The antibody Fv studied here covers a patch of a bacterial DUF4160 domain-containing protein formed by a short helix, the loop that follows it and several neighboring strands. This surface mixes exposed hydrophobic side chains with charged and polar ones.

Target sequence: MPRIKGIPGPYRFFFTSFDCIEPPHVHVERENKTCKFWLEPLGLARSHGFSARELNAIRRIIQTHRAIILEVWHEHCG

Starting Fv: VH: QVQLQESGPGLVKPSETLSLTCTVSGSSSKYASYHWVRQPPGKGLEGLGVITGRGKAYYNSALMSRVTISKDNSKSQVSLKMSSLTAADTAVYYCARNEPREGKQVWGQGTTVTVSS VL: DIQMTQSPSSLSASLGDRVTISCSASQGIMDNLNWYQQKPDGTVKLLIYYASELQSGVPSRFSGSGSGTDYTLTISSLQPEDIATYYCQQLYSSSVTFGGGTKLEIK

Structure prediction before any mutation:
Amino acid sequence: MPRIKGIPGPYRFFFTSFDCIEPPHVHVERENKTCKFWLEPLGLARSHGFSARELNAIRRIIQTHRAIILEVWHEHCG
Amino acid sequence: QVQLQESGPGLVKPSETLSLTCTVSGSSSKYASYHWVRQPPGKGLEGLGVITGRGKAYYNSALMSRVTISKDNSKSQVSLKMSSLTAADTAVYYCARNEPREGKQVWGQGTTVTVSS
Amino acid sequence: DIQMTQSPSSLSASLGDRVTISCSASQGIMDNLNWYQQKPDGTVKLLIYYASELQSGVPSRFSGSGSGTDYTLTISSLQPEDIATYYCQQLYSSSVTFGGGTKLEIK
């Protein structure tokens, strides 16, 4: 389960082994809450459990780290 | 709107190589994936493989030794090659485009391939 | 490869009936599941994506549910044009696989 390291805060950012047949995206989790964001362009794909306030915070974190998240996605999926 | 059209031979002899082309119109997504799917007469849909927008192909494990999927972005074409044909490869062959950010998947109408002496 | 088991293989129902079709994956697929309708003429149409999202232009009598390994397609009130074969498909693994299909007929 590849986790993206170096993103501060309470959220886990990760890829699954099988994400590679879709456009670039990242999974985000905290406790029992999950979401998925497209990276190009940045946009919410799915959410379970996160409030709108939390999703806005996650979006800003992804915006700040988009380049490295995309780089890791490309390394993961080729 | 995106449209897909399969083309290729209708009749092919056993042991030969099948070559099919899916022509894509109306698309500009570099991350759309393309699937090849077949349906033998009276049977269900069988996935053959997928090629990602970046050109990496993944295959059905039962067929991977015989199947190659490729893209030509300059011609907006996705190709299927299948070697060592037998009568069991007789089917309707479809291509399909998956782009989940657009919320739509598009299928071609299919092309019938008969493998017979 | 992830095996997709679809049941029943065929189904006969009356107009207006609620119809339920099941699909089970050999491992969790995180809602990466599509439902397709194939009309008798061979035309294939996406109905549901991400297990529960209704494709644009699909009547609201179609719905999808489930999670993990077990998923369901429901037709709330069967109509004559719903005569078709229905397929589930997992898109979780790169070896994308289909269920065996459910042929739906009207009594």
């Amino acid at each position: 389960m590849p986790r993206i390291k170096g993103i501060p805060g309470p959220y886990r950012f990760f890829f699954t082994s099988f994400d590679c047949i879709e456009p670039p995206h990242v999974h985000v989790e905290r406790e029992n809450k999950t979401c998925k964001f497209w990276l190009e362009p940045l946009g919410l794909a799915r959410s379970h459990g996160f409030s709108a306030r939390e999703l806005n915070a996650i979006r800003r974190i992804i915006q700040t780290h988009r380049a490295i998240i995309l780089e890791v996605w490309h390394e993961h999926c080729g | 709107q995106v449209q897909l059209q399969e083309s290729g031979p209708g009749l092919v002899k056993p042991s030969e190589t099948l070559s099919l082309t899916c022509t894509v119109s109306g698309s500009s997504s570099k991350y759309a994936s393309y699937h090849w799917v077949r349906q033998p007469p009276g049977k269900g849909l069988e996935g053959l493989g997928v090629i990602t927008g970046r050109g990496k192909a993944y295959y059905n494990s039962a067929l991977m030794s015989r199947v190659t999927i490729s893209k030509d972005n300059s011609k907006s074409q996705v190709s299927l090659k299948m070697s060592s044909l037998t009568a069991a490869d007789t089917a309707v062959y479809y291509c399909a485009r998956n782009e989940p950010r657009e919320g739509k998947q598009v299928w071609g109408q299919g092309t019938t391939v008969t493998v017979s002496s | 490869d992830i095996q997709m088991t679809q049941s029943p293989s065929s189904l006969s129902a009356s107009l207006g009936d609620r119809v339920t079709i099941s699909c089970s994956a050999s491992q969790g697929i995180m809602d990466n599941l599509n439902w397709y309708q194939q009309k008798p003429d061979g035309t294939v149409k996406l109905l549901i994506y991400y297990a529960s999202e209704l494709q644009s232009g699909v009547p609201s009598r179609f719905s999808g549910s489930g999670s993990g390994t077990d998923y369901t397609l429901t037709i709330s009130s069967l109509q004559p044009e719903d005569i078709a074969t229905y397929y589930c498909q997992q898109l979780y693994s790169s070896s994308v696989t289909f269920g065996g299909g459910t042929k739906l007929e009207i009594k």

Heavy-chain and light-chain residues are marked HC and LC, and unmarked residues belong to the target. Numbering runs sequentially along each chain. All structures and outcomes here are computed from models of the interface, not measured. Each design is built on and compared with the reference, the best design so far, which at first is the starting Fv.

## Design 1: LC 50

LC Y50→M replaces a CDR-L2 tyrosine that hydrogen-bonds to E22 and K36 and rests against R46. The design is predicted to bind worse, and it cannot be placed reliably on the target. Methionine has neither the hydroxyl nor the flat ring, which probably both suit this charged patch.

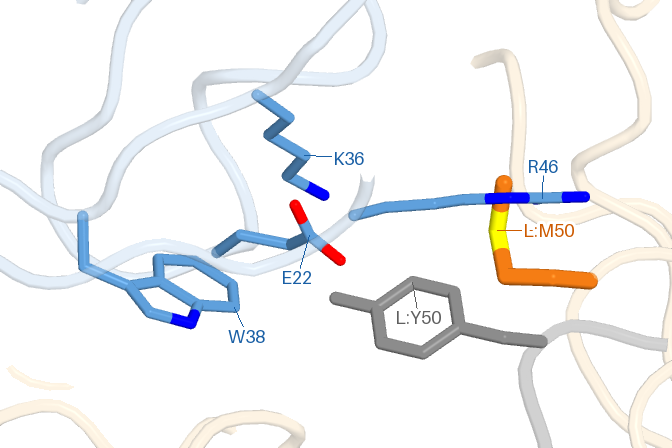
LC Y50→M is shown near E22, K36, W38 and R46, with the old side chain in gray, the new one in orange and target residues in blue. Only one of the repeated predictions is pictured each time, with dashes for its possible hydrogen bonds; the text counts only contacts that most of the models share.

## Design 2: HC 100 and LC 92

HC P100→A changes a CDR-H3 proline lying against E22, P23 and W38, while LC Y92→F changes a CDR-L3 tyrosine touching F18. The result is a poorer predicted binder with an uncertain binding mode. Losing the proline ring may loosen the loop, but the missing tyrosine hydroxyl could also matter.

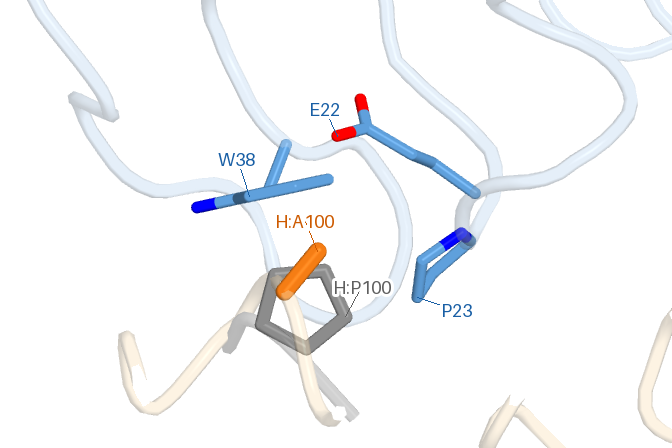
HC P100→A is shown with E22, P23 and W38.

## Design 3: HC 52 and 53

In CDR-H2, HC T52→S alters a residue that only grazes C20 and I21, and HC G53→Y adds a ring where there is no consistent contact. The pair is predicted to be advantageous and becomes the reference.

HC S52 now meets I21, and HC Y53 covers E22 and P23. The Fv shifts: LC M30 reaches F14 and E29, LC D31 hydrogen-bonds to T34, and HC Y31 leaves P24 and E40. A ring against proline is a plausible gain, though neither substitution is tested alone.

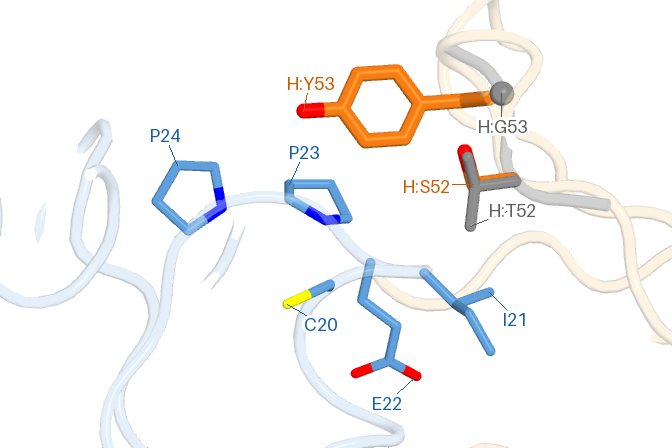
HC G53→Y and HC T52→S are shown near C20, I21, E22, P23 and P24, with the old binder overlaid on the new pose.

## Design 4: HC 101 and LC 95

HC R101→P removes an arginine that contacts P23 and W38 and hydrogen-bonds to the E40 backbone. LC S95→P changes a residue with no regular target contact. This design is predicted to bind much worse, and no dependable complex emerges. Proline cannot supply arginine's reach or hydrogen bond, and either new proline might distort its loop.

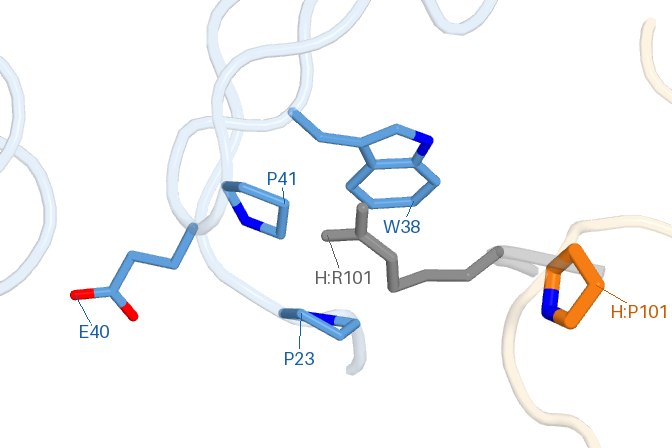
HC R101→P is shown with P23, W38, E40 and P41.

## Design 5: HC 100

HC P100→K alone replaces the proline nestled against E22 and W38. It is predicted to be highly damaging, leaving the Fv's placement uncertain. Although lysine could in principle pair with E22, the compact, rigid proline seems to suit this spot better.

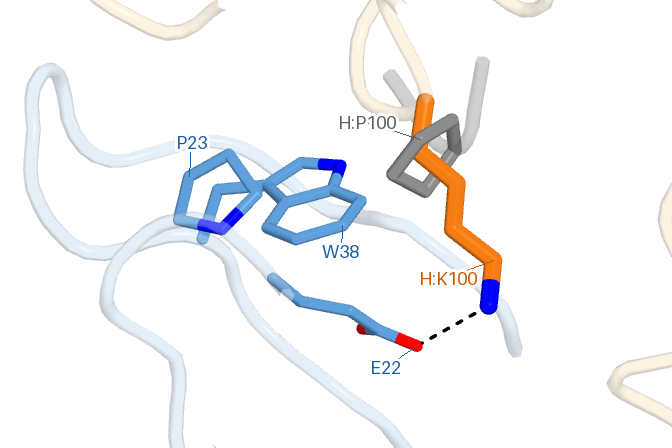
HC P100→K is shown with E22, P23 and W38.

## Design 6: LC 30

LC M30→R changes a CDR-L1 methionine touching F14, E29 and T34. The substitution is predicted to be tolerated, with no clear gain, so the reference stays. Arginine keeps contact with F14 and forms a salt bridge to E29, but also approaches the positive R12. These effects may roughly cancel.

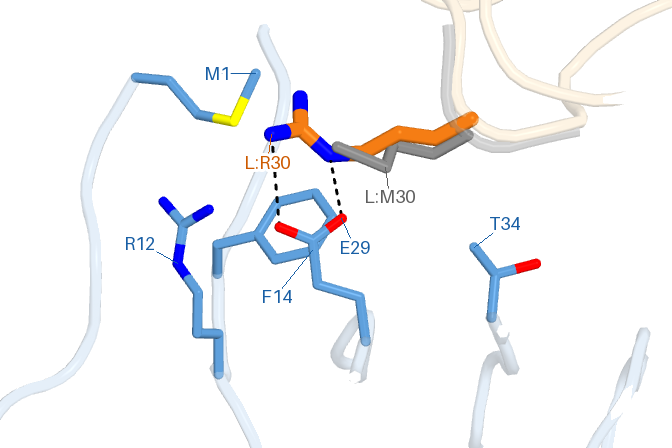
LC M30→R is shown with M1, R12, F14, E29 and T34.

## Design 7: HC 53 and 100

HC Y53→M removes the ring over E22 and P23, and HC P100→M removes the one against E22 and W38. The design is a far poorer predicted binder, without a trustworthy pose. Flexible hydrophobic chains may be weak stand-ins for shaped rings, although the loss cannot be divided between them.

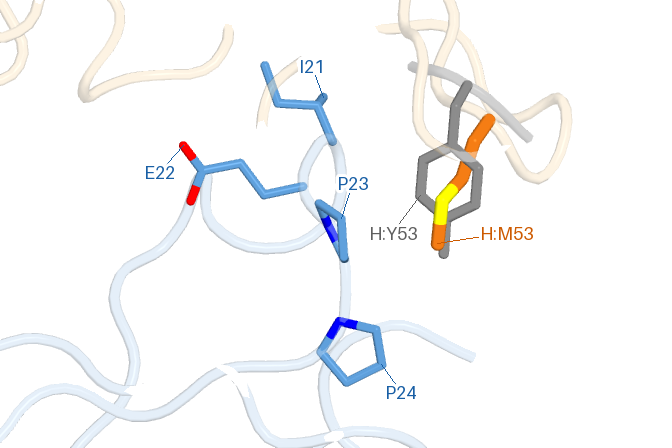
HC Y53→M is shown with I21, E22, P23 and P24.

## Design 8: HC 98 and 103

HC N98→L and HC G103→K both lie in CDR-H3, where the asparagine brushes E22 and the glycine makes no lasting contact. Together they are predicted to bind better, and both enter the reference. HC L98 stays off the target and HC K103 only skims A45, so the contacts do not explain the gain. An effect on loop shape is possible.

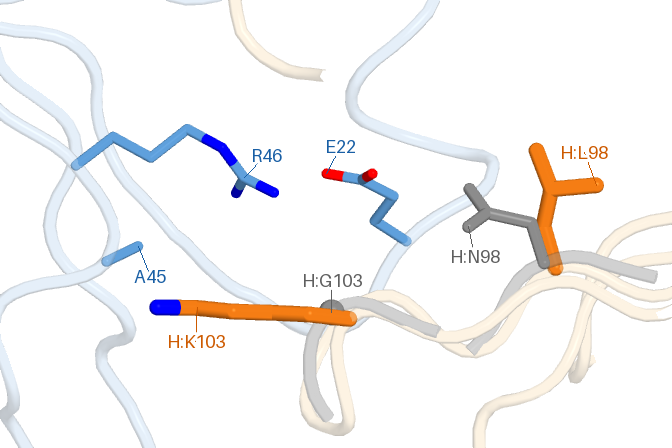
HC G103→K and HC N98→L are shown with E22, A45 and R46.

## Design 9: LC 30

LC M30→R returns in the new reference, where the methionine touches F14. Predicted binding is essentially unchanged, and methionine is kept. Arginine contacts M1, F14 and E29 and again forms the salt bridge. In both backgrounds, an exposed ion pair may do little more than repay the cost of displacing water.

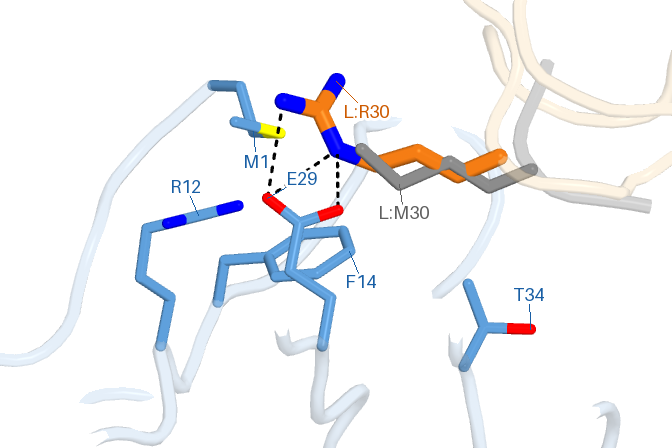
LC M30→R is shown among M1, R12, F14, E29 and T34.

## Design 10: HC 53, HC 101 and LC 91

HC Y53→F trims the ring lying over I21, E22 and P23. HC R101→D reverses the charge of the residue touching P23, W38 and the E40 backbone, and LC L91→Y enlarges a neighbor of F18. The combination is predicted to bind worse.

HC F53 loses I21, while LC Y91 keeps F18. HC D101 gives up the E40 bond but forms a salt bridge to R46, as does HC E102, which also comes near the negative E22. The new ion pairs apparently fail to offset the repulsion and lost contacts.

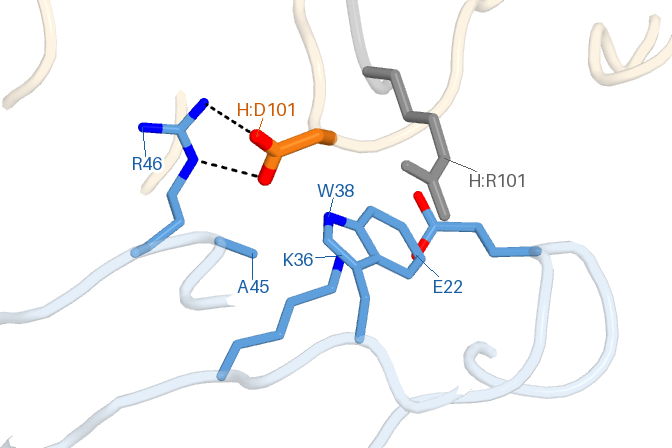
HC R101→D is shown near E22, K36, W38, A45 and R46, with the old binder overlaid on the new pose.

## Design 11: LC 94

LC S94→Y enlarges a CDR-L3 serine that touches S17 and hydrogen-bonds to it through the backbone. This gives a poorer predicted binder. Tyrosine keeps those interactions without reaching further residues. HC R101 gains a bond to the P41 backbone, but LC D31 loses its bonds to T34 and H48, and LC Y50 its bond to T34. The bulky ring may nudge the light chain out of position.

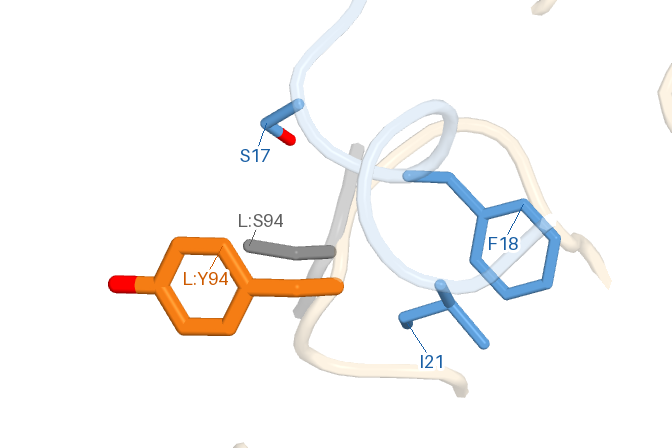
LC S94→Y is shown with S17, F18 and I21.

## Design 12: LC 94

LC S94→I puts a branched side chain in place of the same serine beside S17. The design is predicted to bind better and becomes the reference. Isoleucine preserves the backbone bond and S17 contact while also reaching F18 and I21. It likely fits this hydrophobic corner, which serine underfills and tyrosine fails to match in shape.

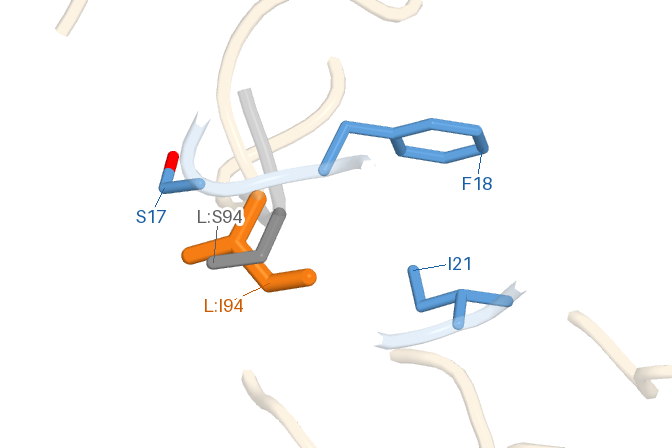
LC S94→I is shown with S17, F18 and I21.

## Design 13: HC 52 and LC 50

HC S52→T restores the original residue beside I21, and LC Y50→N replaces the ring against R46. The pair is predicted to be severely damaging. HC T52 still touches I21, and LC N50 hydrogen-bonds to R46. However, HC H35 loses F18, HC Y53 loses I21 and LC M30 loses E29. The smaller asparagine or the added methyl may unsettle the wider fit.

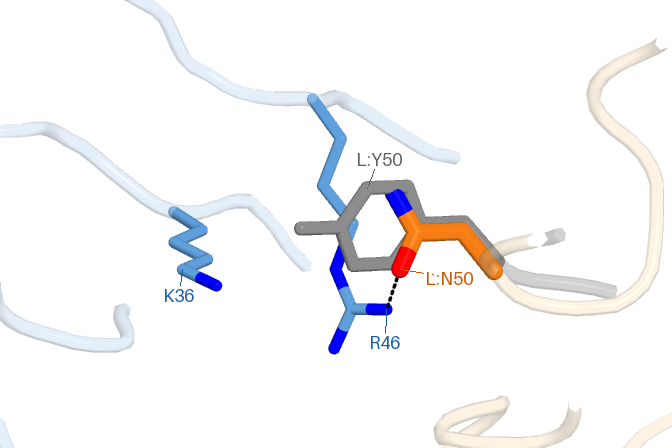
LC Y50→N is shown with K36 and R46.

## Design 14: HC 100 and LC 31

HC P100→Q changes the proline against E22 and W38, while LC D31→Y replaces an aspartate hydrogen-bonded to T34 and H48. The design is predicted to bind far worse. HC Q100 keeps both neighbors and bonds to E22, whereas LC Y31 touches T34 and H48 without bonding to them. HC H35 also loses F18. Lost loop rigidity and lost polar pairing are both plausible causes.

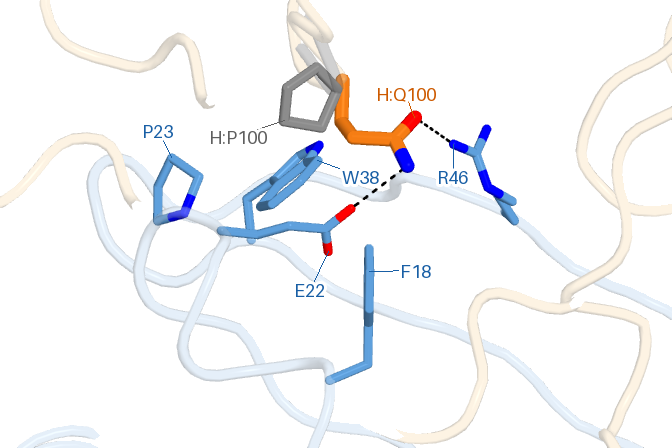
HC P100→Q is shown with F18, E22, P23, W38 and R46.

## Design 15: LC 31

LC D31→N neutralizes the aspartate bonded to T34 and H48. It is predicted to be advantageous and is carried forward. Asparagine keeps the T34 bond and still touches H48. Meanwhile, LC S52 hydrogen-bonds to H48, LC Y50 contacts it, and the HC P100 backbone bonds to R46. The benefit may come from this resettling of neighbors.

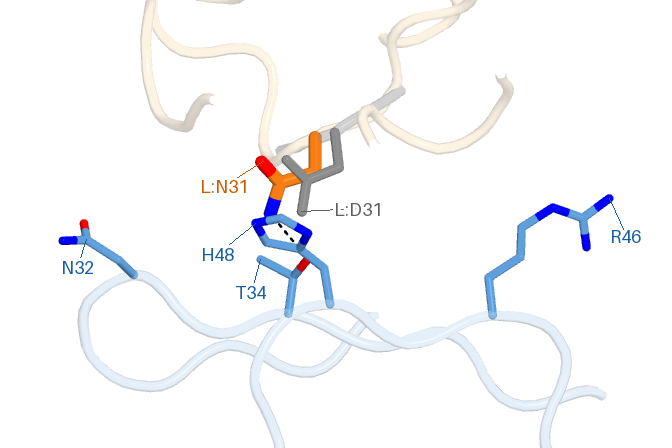
LC D31→N is shown with N32, T34, R46 and H48.

## Design 16: HC 53 and LC 91

HC Y53→T shrinks the side chain covering I21, E22 and P23, and LC L91→M changes the leucine against F18. A much poorer predicted binder results. HC T53 bonds to the I21 backbone and keeps P23, and LC M91 still meets F18. Elsewhere, HC P100 and LC Y49 lose their interactions with R46, and LC N31 its T34 bond. Backbone bonds may not make up for the ring's coverage, though methionine could share responsibility.

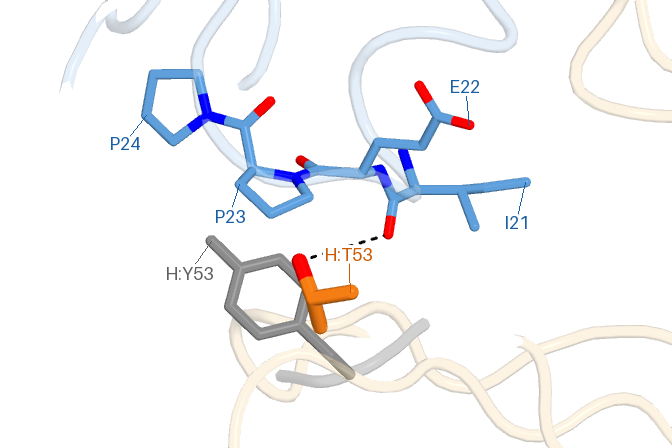
HC Y53→T is shown with I21, E22, P23 and P24.

## Design 17: LC 31, 49 and 93

LC N31→D restores the aspartate beside T34 and H48, LC Y49→D replaces a framework tyrosine against R46, and LC S93→E changes a residue in faint contact with S17 and F18. The design is predicted to bind better and becomes the reference.

LC D49 forms a salt bridge to R46, which LC E53 and the like-charged HC K103 now also touch. LC D31 bonds to both T34 and H48, while LC E93 stays peripheral. The neighboring contacts gained in design 15 disappear. Charge pairing at R46 is a likely contributor, but no design isolates it.

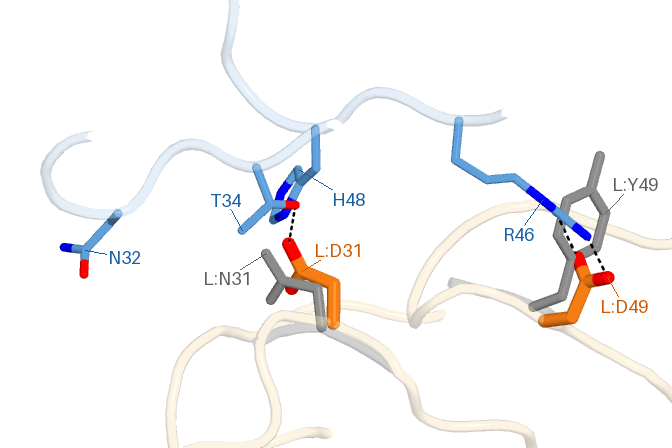
LC N31→D and LC Y49→D are shown with N32, T34, R46 and H48.

## What the predictions favor

Design 17 is the best overall, with a confidently modelled interface and far better predicted binding than the starting Fv. It carries HC T52→S, HC G53→Y, HC N98→L, HC G103→K, LC Y49→D, LC S93→E and LC S94→I.

Final Fv: VH: QVQLQESGPGLVKPSETLSLTCTVSGSSSKYASYHWVRQPPGKGLEGLGVISYRGKAYYNSALMSRVTISKDNSKSQVSLKMSSLTAADTAVYYCARLEPREKKQVWGQGTTVTVSS VL: DIQMTQSPSSLSASLGDRVTISCSASQGIMDNLNWYQQKPDGTVKLLIDYASELQSGVPSRFSGSGSGTDYTLTISSLQPEDIATYYCQQLYEISVTFGGGTKLEIK

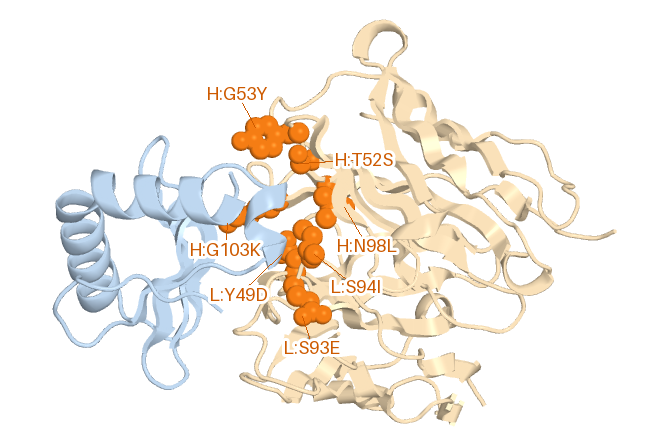
The final complex is shown with the target in pale blue, the binder in pale orange and side chains that differ from the start as orange spheres.

The predictions favor close hydrophobic cover for F18 and I21. HC H35, LC L91 and LC V96 surround F18, while HC V50, HC S52 and HC Y58 meet I21. LC 94 can bridge the two, and does better with isoleucine than with serine or tyrosine.

Around E22, P23 and W38, they favor tyrosine at HC 53, proline at HC 100 and arginine at HC 101. Every design replacing one of these fares worse, though only HC P100 is changed alone.

On the polar side, they favor tyrosine at LC 50 against R46, with acidic partners at LC 49 and LC 53. LC 31 suits a small hydrogen-bonding residue facing T34 and H48, either aspartate or asparagine depending on its neighbors. LC 30 accepts methionine or arginine beside F14.

Avoid trading well-seated rings for small or flexible side chains, or giving up established contacts for a new salt bridge or hydrogen bond, which by itself does not ensure better predicted binding.